# Nonpolar and charged contacts at an antibody interface with a HicB-like antitoxin

A surface that mixes carboxylates with exposed leucine and proline side chains poses a chemical problem: a binder has to cover the nonpolar groups without stripping water from charges it cannot compensate. The site examined here, on a HicB-like antitoxin domain-containing protein from Bacillota, was of this kind. Structures and outcomes alike came from a structure prediction model, and binding was never measured.

Target sequence: MKKDCYVYPAIFTYEDDGISVEFPDLPGCLTCADTTEEAIKMAKEALGLHLYGIEEENETLPVASNIRDLSLEKNQIPILIDIEF

Starting antibody Fv: VH: EVQLVQSGAEVKKPGASVKVSCKASGYTFTKDDIHWVRQAPGQGLEWIGGIHLRSGVPKYRQKFQGRVTMTADTSTSTVYMELSSLRSEDTAVYYCARLAKRLRKRRFHLALDVWGQGTLVTVSS VL: DVQVTQSPSSLSASVGDRVTITCRSSQSLLSVLGNNFLSWYLHKPGKAPQLLIYEASSRESGVPDRFSGSGSGTDFTLTISSLQPEDFATYYCMQGYYTPFTFGQGTKVEIK

Folding the sequences together gives this model.
């Protein structure tokens, strides 16, 4: 596996019972946490596992959306999540 | 009650385009995604693509890339799927379905839980 | 694409029979949180598909308890404990973890 750096925007949604994390470019890549710090850590883990699975199938990784183009609700924060293999 | 109501059946000639609408009601439209699935006669279910409504980001199955466009109008809670350069093998029933995303204390509910009634698109010369 | 393979492609059964359908994915569908993004659908001609099971084993609201799902990772099973007349249909599994989302080829359950 070559060393590559991947960056995808995540959407953090803050609700009474926690923080959900989703990746608009990776519909099945989901996680959650109770704090923002934990959510960032979980987002990196979820992204890493998801991209590894795509590469295991020799599939093309999806093109990342531009974080500035995302349409968000008041309880949402966009965060760039990076991983390195 | 959560509902997805689709536009009516269409008959098209090869090379034309079709645009199917899917109007959602009974939930917060942008909270969940809308995906499209078709079934050709005698075939199984085939995922076409979906649109992430909070971001407006569509994703398409590769075989449809370049021929399909999915858009949303949040003011009317409606998603559109447009398929161009139609061929006879595009004859199918087209369904929209909600990809529900439920996060409850480290649990996810991710499935196509509500389906539209289907739209028959017939492509014939 | 992640391949999802159902077995059998069809079966004949009587009312009251126990029916088992399997679904195998070419890639693990297990998330970092331990959720399996595998769902099961029932489809009858002329009707929209109906969600039965989500996350491999969770029954959708309103689905009879004779339907159950099990499995994890790559191997999944739908079980109908006592087949009823309304259960004769085609059943599909779907993986919703990797794009493109993919369905099994379907299992047609016919009355015998």
């Amino acid at each position: 596996m070559k060393k590559d750096c991947y960056v995808y925007p995540a959407i953090f949604t803050y609700e009474d019972d926690g923080i959900s994390v989703e990746f608009p470019d990776l519909p099945g890549c989901l996680t959650c946490a109770d704090t923002t710090e934990e959510a960032i850590k979980m987002a990196k883990e979820a992204l890493g596992l998801h991209l590894y699975g795509i590469e295991e199938e020799n599939e093309t990784l999806p093109v990342a959306s531009n974080i500035r183009d995302l349409s968000l609700e008041k309880n949402q924060i966009p965060i760039l999540i990076d991983i390195e293999f | 009650e959560v509902q997805l109501v689709q536009s009516g059946a269409e008959v098209k000639k090869p090379g034309a385009s079709v645009k199917v609408s899917c109007k959602a009601s009974g939930y917060t439209f942008t909270k969940d995604d809308i995906h499209w699935v078709r079934q050709a006669p005698g075939q199984g279910l085939e995922w076409i693509g979906g649109i992430h409504l909070r971001s407006g980001v569509p994703k398409y199955r590769q075989k449809f890339q370049g021929r399909v466009t999915m858009t949303a109008d949040t003011s009317t809670s409606t998603v559109y799927m447009e398929l161009s350069s139609l061929r006879s093998e595009d004859t199918a029933v087209y369904y929209c379905a909600r990809l529900a995303k439920r996060l409850r204390k480290r649990r996810f509910h991710l499935a196509l839980d509500v389906w539209g009634q289907g739209t028959l698109v017939t492509v014939s010369s | 694409d992640v391949q999802v393979t159902q077995s059998p492609s069809s079966l004949s059964a009587s009312v009251g029979d126990r029916v088992t359908i399997t679904c195998r994915s070419s890639q693990s569908l297990l998330s970092v949180l331990g959720n399996n993004f595998l769902s099961w659908y029932l489809h009858k001609p002329g009707k929209a598909p109906q969600l039965l099971i989500y996350e491999a084993s969770s029954r959708e609201s309103g689905v009879p308890d004779r339907f159950s799902g099990s499995g994890s990772g790559t191997d999944f099973t739908l079980t109908i404990s006592s087949l009823q007349p309304e259960d004769f249909a085609t059943y599909y599994c779907m993986q919703g973890y990797y794009t493109p989302f993919t369905f099994g080829q379907g299992t047609k359950v016919e009355i015998k």

Residues were numbered sequentially along each chain. Each mutant was compared with the template, the best design up to that point, and its substitutions were carried forward only where stated.

## Around target Leu30 and Pro24

Heavy-chain Leu110His with light-chain Tyr98Ser was strongly disfavored by the calculation. The leucine had rested on target Leu30, and the tyrosine on target His50, Gly53 and Ile54. The mutant could not be placed reliably, so the loss of two nonpolar contacts remained an inferred cause.

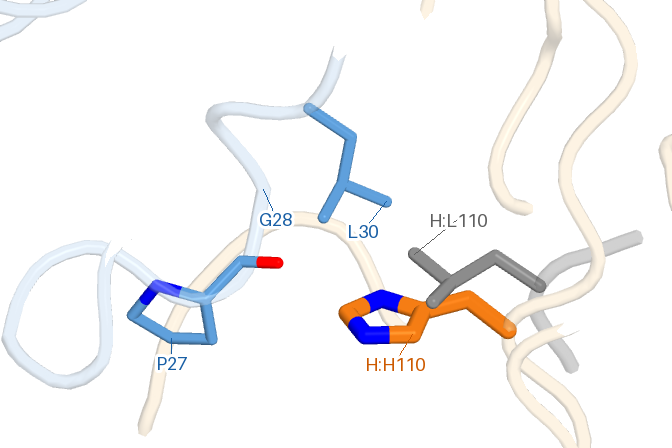
Heavy-chain Leu110His, with the old side chain in gray, the new one in orange, and target Pro27, Gly28 and Leu30 in blue. Only one of the repeated predictions is pictured each time, with dashes for its possible hydrogen bonds; a bond that most other predictions lack is treated as absent in the text.

Heavy-chain Arg106Thr with light-chain Tyr97Phe was predicted to be harmless. Phenylalanine kept the packing against target Gly28 and His50 and the backbone hydrogen bond to the latter, suggesting that the hydroxyl was dispensable. Threonine lost the contact with target Cys32 and the salt bridge to Glu38, perhaps offset by a new bridge from heavy-chain Lys105 to target Asp34.

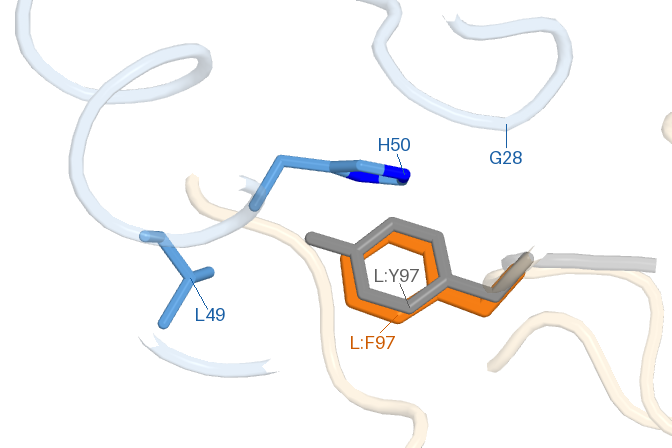
Light-chain Tyr97Phe beside target Gly28, Leu49 and His50.

With heavy-chain Ser55Ala/Pro58Ala, the modelled interface improved, and this mutant became the template. Serine had lain against target Pro24 and Leu70, which alanine only grazed, and position 58 made no stable contact in either form. Heavy-chain Lys59 gained a hydrogen bond to the target Val63 backbone, and light-chain Val32 reached target Met42, so the benefit may have been indirect.

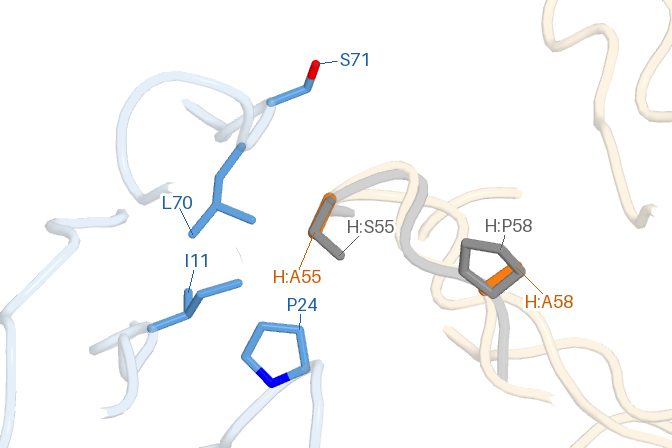
Heavy-chain Ser55Ala/Pro58Ala with target Ile11, Pro24, Leu70 and Ser71.

Heavy-chain Leu110Gln with light-chain Phe101His was far less likely to bind, by the model. The original residues had covered target Leu30 and Pro27, respectively, and no dependable pose emerged without them. Polar replacements probably suited these hydrocarbon side chains poorly, although neither substitution was tested alone.

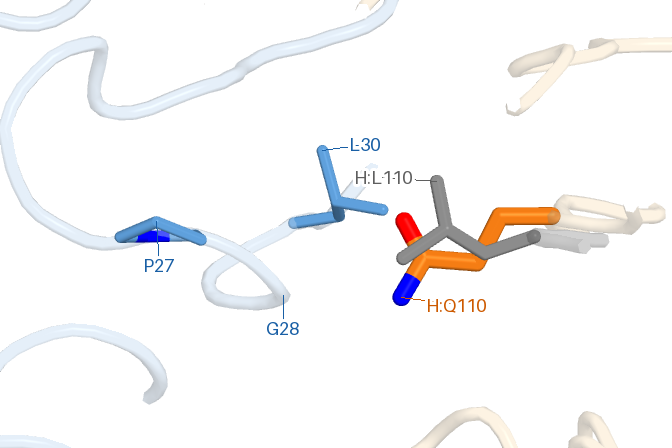
Heavy-chain Leu110Gln with target Pro27, Gly28 and Leu30.

## Target Glu22, Thr31 and the His50 helix

The calculation disfavored heavy-chain Ala55Ser/Lys101Ala. Serine regained contact with target Pro24, but removing the lysine abolished its salt bridge to target Glu22, and the hydrogen bond to target Val63 also disappeared. A less well compensated carboxylate was one plausible cost.

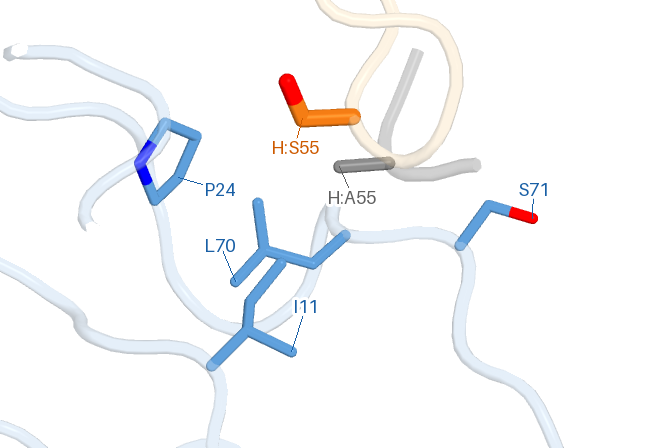
Heavy-chain Ala55Ser near target Ile11, Pro24, Leu70 and Ser71.

Heavy-chain Arg106Leu with light-chain Tyr98Asn was predicted to be harmful. Heavy-chain position 106 merely brushed target Cys32 before and after. Asparagine hydrogen-bonded to target His50 but gave up the ring's packing across His50, Gly53 and Ile54, suggesting that this helix was better matched by a broad aromatic face.

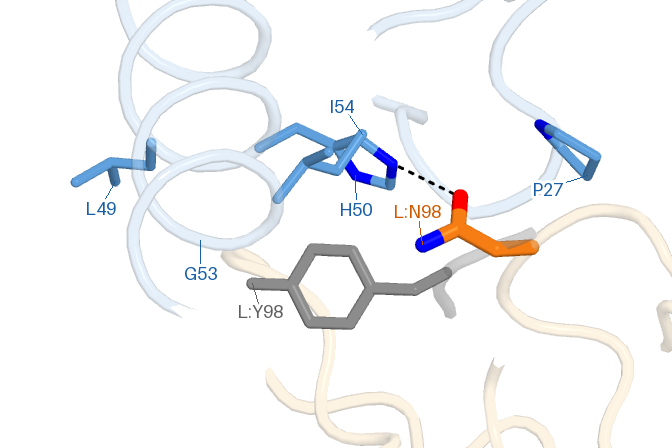
Light-chain Tyr98Asn with target Pro27, Leu49, His50, Gly53 and Ile54.

When heavy-chain Ala55Ser was paired with light-chain Leu33Met, the modelled interface deteriorated. Serine again met target Pro24, while methionine kept the leucine's contact with target Thr31 but not Cys32. Light-chain Val32 also lost target Met42. Looser CDR-L1 packing may have contributed, though the serine's share was unresolved.

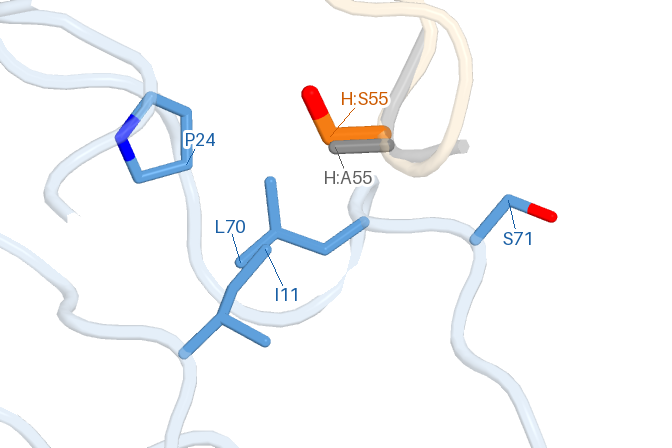
Heavy-chain Ala55Ser with target Ile11, Pro24, Leu70 and Ser71.

Heavy-chain Lys101Arg with light-chain Tyr97His was less likely to bind, by the model. Arginine preserved the bridge to target Glu22 and reached Leu30; histidine kept only the backbone hydrogen bond to target His50. The cost may have lain nearby, as heavy-chain His52 and light-chain Val32 and Tyr98 all lost some packing.

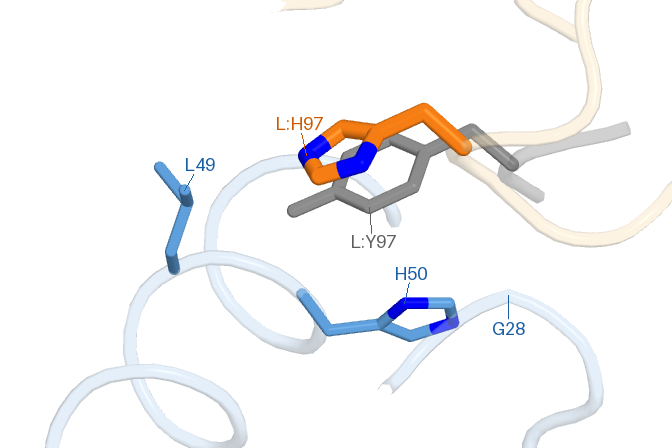
Light-chain Tyr97His beside target Gly28, Leu49 and His50.

Light-chain Leu33Asp/Tyr97Leu was favored by the calculation and became the template. Aspartate lost contact with target Cys32 but stayed against Thr31 and added a hydrogen bond to it. The new leucine kept the backbone bond to target His50 without the ring's packing. A polar partner for the threonine was a reasonable, though unisolated, explanation.

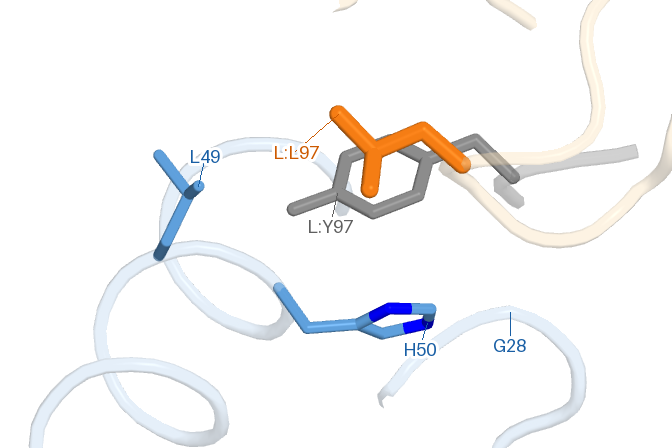
Light-chain Tyr97Leu beside target Gly28, Leu49 and His50.

## CDR-H2 and the target's acidic residues

Heavy-chain His52Arg/Val57Tyr made the modelled interface deteriorate. Arginine remained on target Pro24 but, despite its charge, did not replace the histidine's hydrogen bond to target Glu22. Tyrosine lost the valine's fit against that proline, and heavy-chain Lys59 lost its bonds to target Asp25 and Val63. The larger side chains may have displaced the loop.

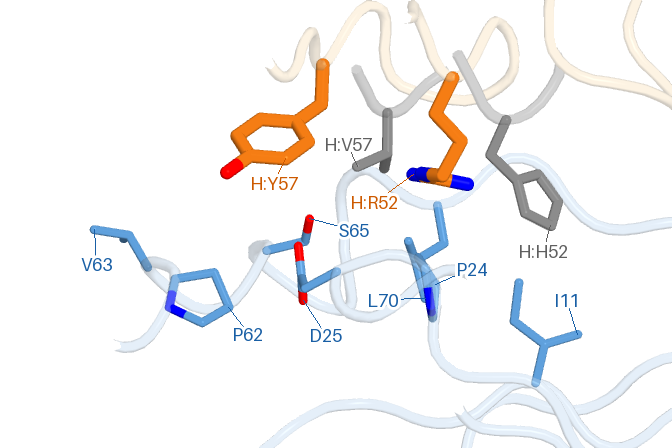
Heavy-chain His52Arg/Val57Tyr with target residues including Pro24, Asp25 and Val63.

Heavy-chain Arg54Lys/Val57Phe was predicted to be very harmful. Lysine exchanged the arginine's contact with target Leu72 and salt bridge to Glu73 for packing and a backbone hydrogen bond at Ser71. Phenylalanine kept target Pro24 and reached Ser65, while heavy-chain Lys59 and Leu103 lost hydrogen bonds. Bulk at position 57 was again a suspect, although the contacts did not explain so large a penalty.

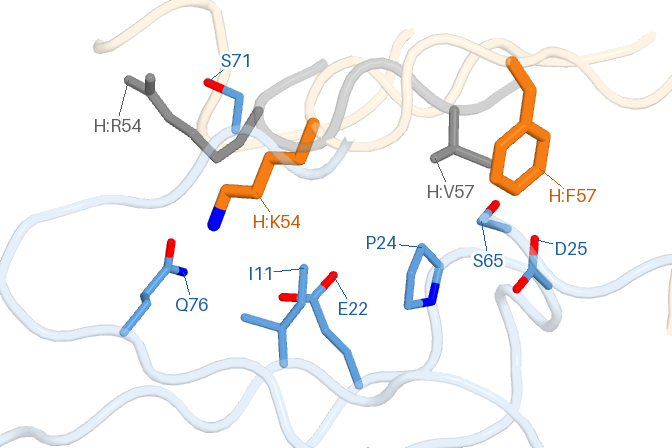
Heavy-chain Arg54Lys/Val57Phe with target residues including Pro24, Ser65 and Ser71.

Heavy-chain Lys105Arg with light-chain Ser31Thr was predicted to be helpful, and both entered the template. Arginine maintained the salt bridge to target Asp34, and threonine, like serine, only skimmed target Leu49. Light-chain Gln27 and Tyr98 recovered packing against target Glu57 and Ile54, respectively, but other contacts were lost, leaving no clear explanation.

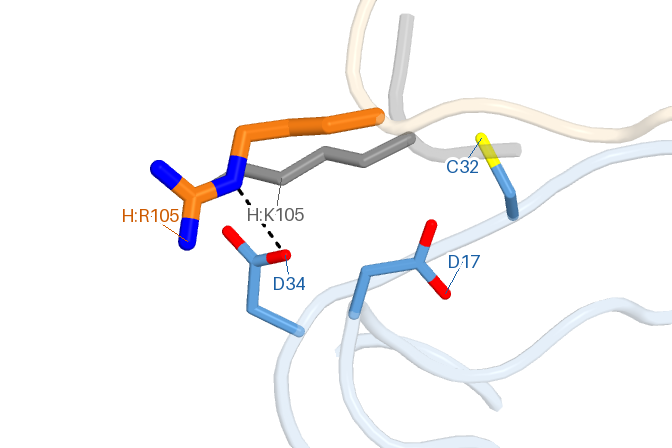
Heavy-chain Lys105Arg near target Asp17, Cys32 and Asp34.

Heavy-chain Arg54Ser/Ala55Ser left the prediction essentially unchanged. Position 54 lost its packing against target Glu73, whereas position 55 settled on target Pro24 and Leu70 and formed a backbone hydrogen bond with Ser71. The two effects may have cancelled.

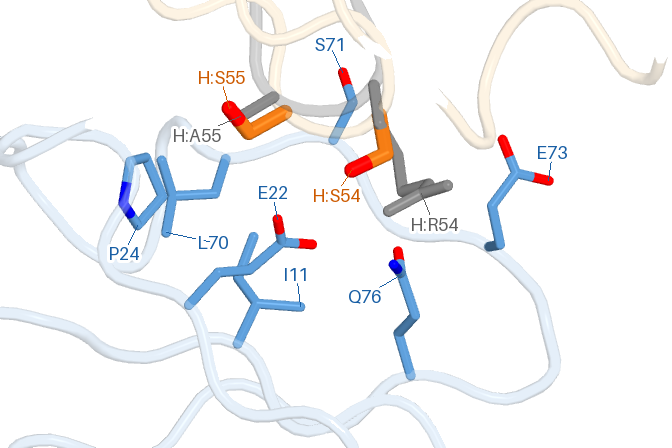
Heavy-chain Arg54Ser/Ala55Ser with target residues including Pro24, Leu70, Ser71 and Glu73.

## CDR-L1 and the heavy-chain loops

The calculation strongly disfavored light-chain Val32Gly/Asp33Arg. Valine had nestled among target Met42, Glu45, Ala46 and Leu49, where glycine made no lasting contact. Arginine traded the hydrogen bond to target Thr31 for one to the Cys32 backbone and lay against both residues, which apparently could not compensate for the uncovered helix.

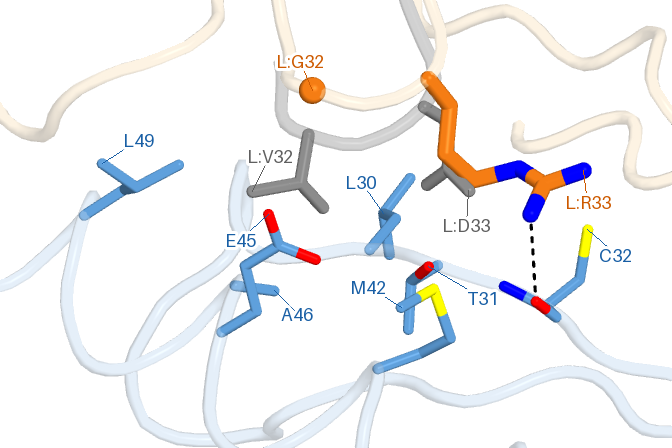
Light-chain Val32Gly/Asp33Arg with target residues including Thr31, Cys32, Met42 and Leu49.

Heavy-chain Thr30Asn/Arg54Gln was about as likely to bind as the template, by the model. Asparagine preserved the hydrogen bond to target Glu73, and glutamine left that residue to bond with target Ser71 and Gln76. This polar edge seemed to accept several arrangements.

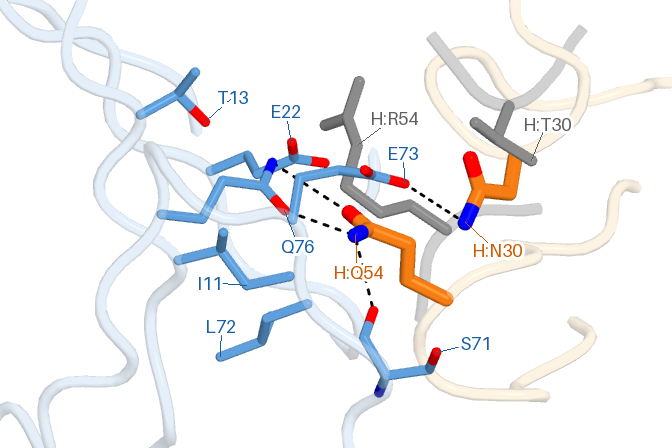
Heavy-chain Thr30Asn/Arg54Gln with target residues including Ser71, Glu73 and Gln76.

Heavy-chain Leu103Gly with light-chain Phe37Glu was predicted to be harmless. Glycine gave up target Ser20 and Leu30, and glutamate touched target Gly28 where phenylalanine had touched Leu30. The contacts did not explain this tolerance, which implied that not every partner of target Leu30 was essential.

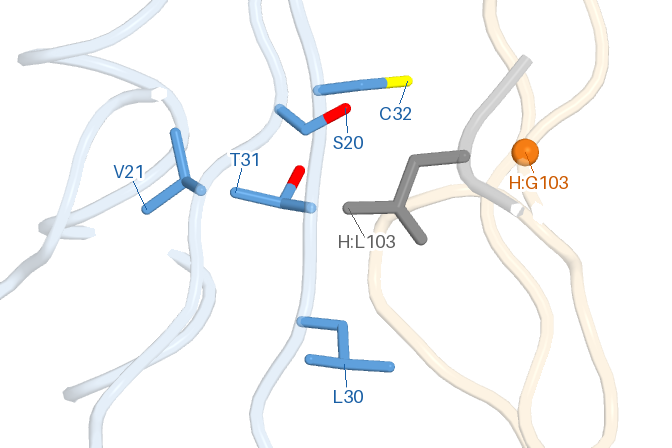
Heavy-chain Leu103Gly with target Ser20, Val21, Leu30, Thr31 and Cys32.

The calculation was indifferent to heavy-chain Arg105Gly with light-chain Leu97Tyr. The salt bridge to target Asp34 vanished, while the restored ring lay against target Gly28 and His50, which leucine had scarcely reached. Either the changes balanced or neither contact mattered much.

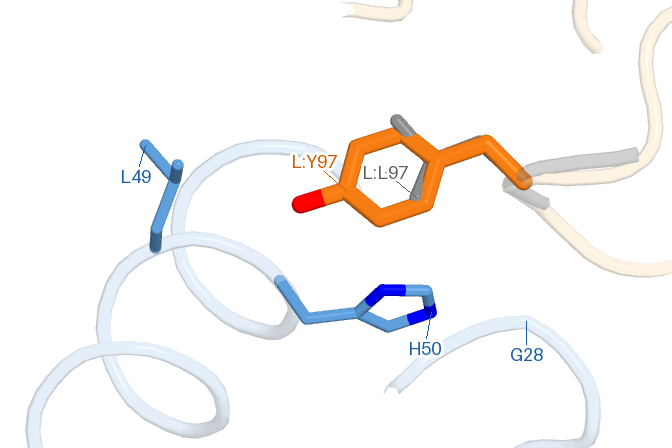
Light-chain Leu97Tyr beside target Gly28, Leu49 and His50.

With light-chain Val32Ala/Asp33Asn, the modelled interface deteriorated sharply. Alanine retained target Glu45 but lost Met42, Ala46 and Leu49, while asparagine still hydrogen-bonded to target Thr31. This pointed to the valine's branched hydrocarbon as the missing element, although loss of the aspartate's charge could not be excluded.

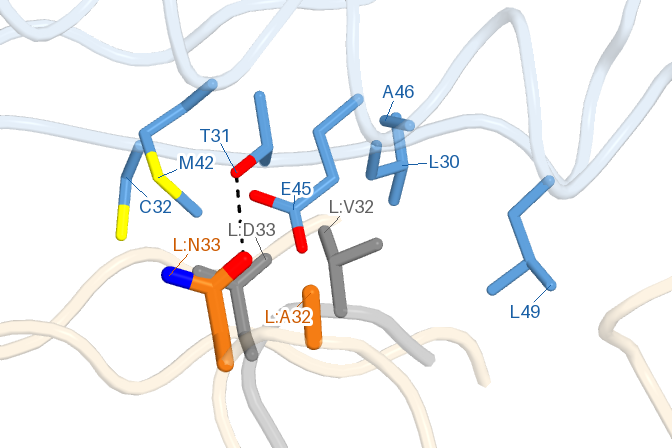
Light-chain Val32Ala/Asp33Asn with target residues including Thr31, Met42, Glu45, Ala46 and Leu49.

## The interface as a whole

The best design carried heavy-chain Ser55Ala/Pro58Ala/Lys105Arg and light-chain Ser31Thr/Leu33Asp/Tyr97Leu. Its interface was predicted with confidence, and the calculation favored it greatly over the starting design.

Final sequence: VH: EVQLVQSGAEVKKPGASVKVSCKASGYTFTKDDIHWVRQAPGQGLEWIGGIHLRAGVAKYRQKFQGRVTMTADTSTSTVYMELSSLRSEDTAVYYCARLAKRLRRRRFHLALDVWGQGTLVTVSS VL: DVQVTQSPSSLSASVGDRVTITCRSSQSLLTVDGNNFLSWYLHKPGKAPQLLIYEASSRESGVPDRFSGSGSGTDFTLTISSLQPEDFATYYCMQGLYTPFTFGQGTKVEIK

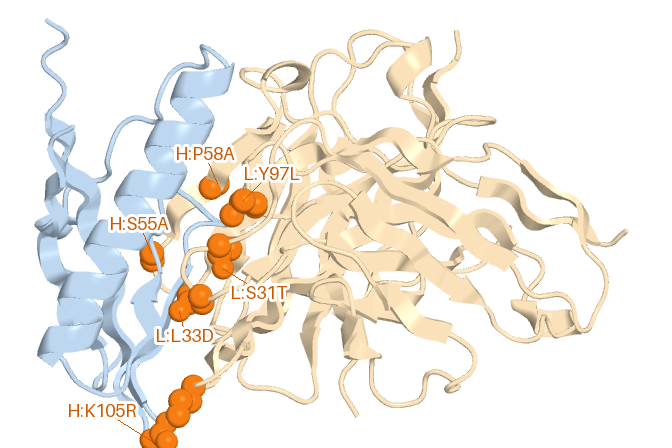
The final complex, with the target in pale blue, the binder in pale orange and side chains differing from the start as orange spheres.

Because substitutions came in pairs, the preferences of single positions remained inferences. The predictions favored an interface carried by nonpolar side chains: heavy-chain Leu110 on target Leu30, light-chain Phe101 on target Pro27, and branched light-chain Val32 and aromatic Tyr98 along the target helix from Met42 to Ile54. Around these, they favored matched polar partners, with heavy-chain His52 and Lys101 at target Glu22 and light-chain Asp33 at target Thr31, as well as compact residues at heavy-chain positions 55 and 57 near target Pro24.

Heavy-chain positions 30, 54, 103, 105 and 106 and light-chain positions 37 and 97 tolerated at least some replacements. The changes to avoid, by the model, were shrinking the main nonpolar residues or making them polar, disturbing the partners of target Glu22, and placing an aromatic ring at heavy-chain position 57.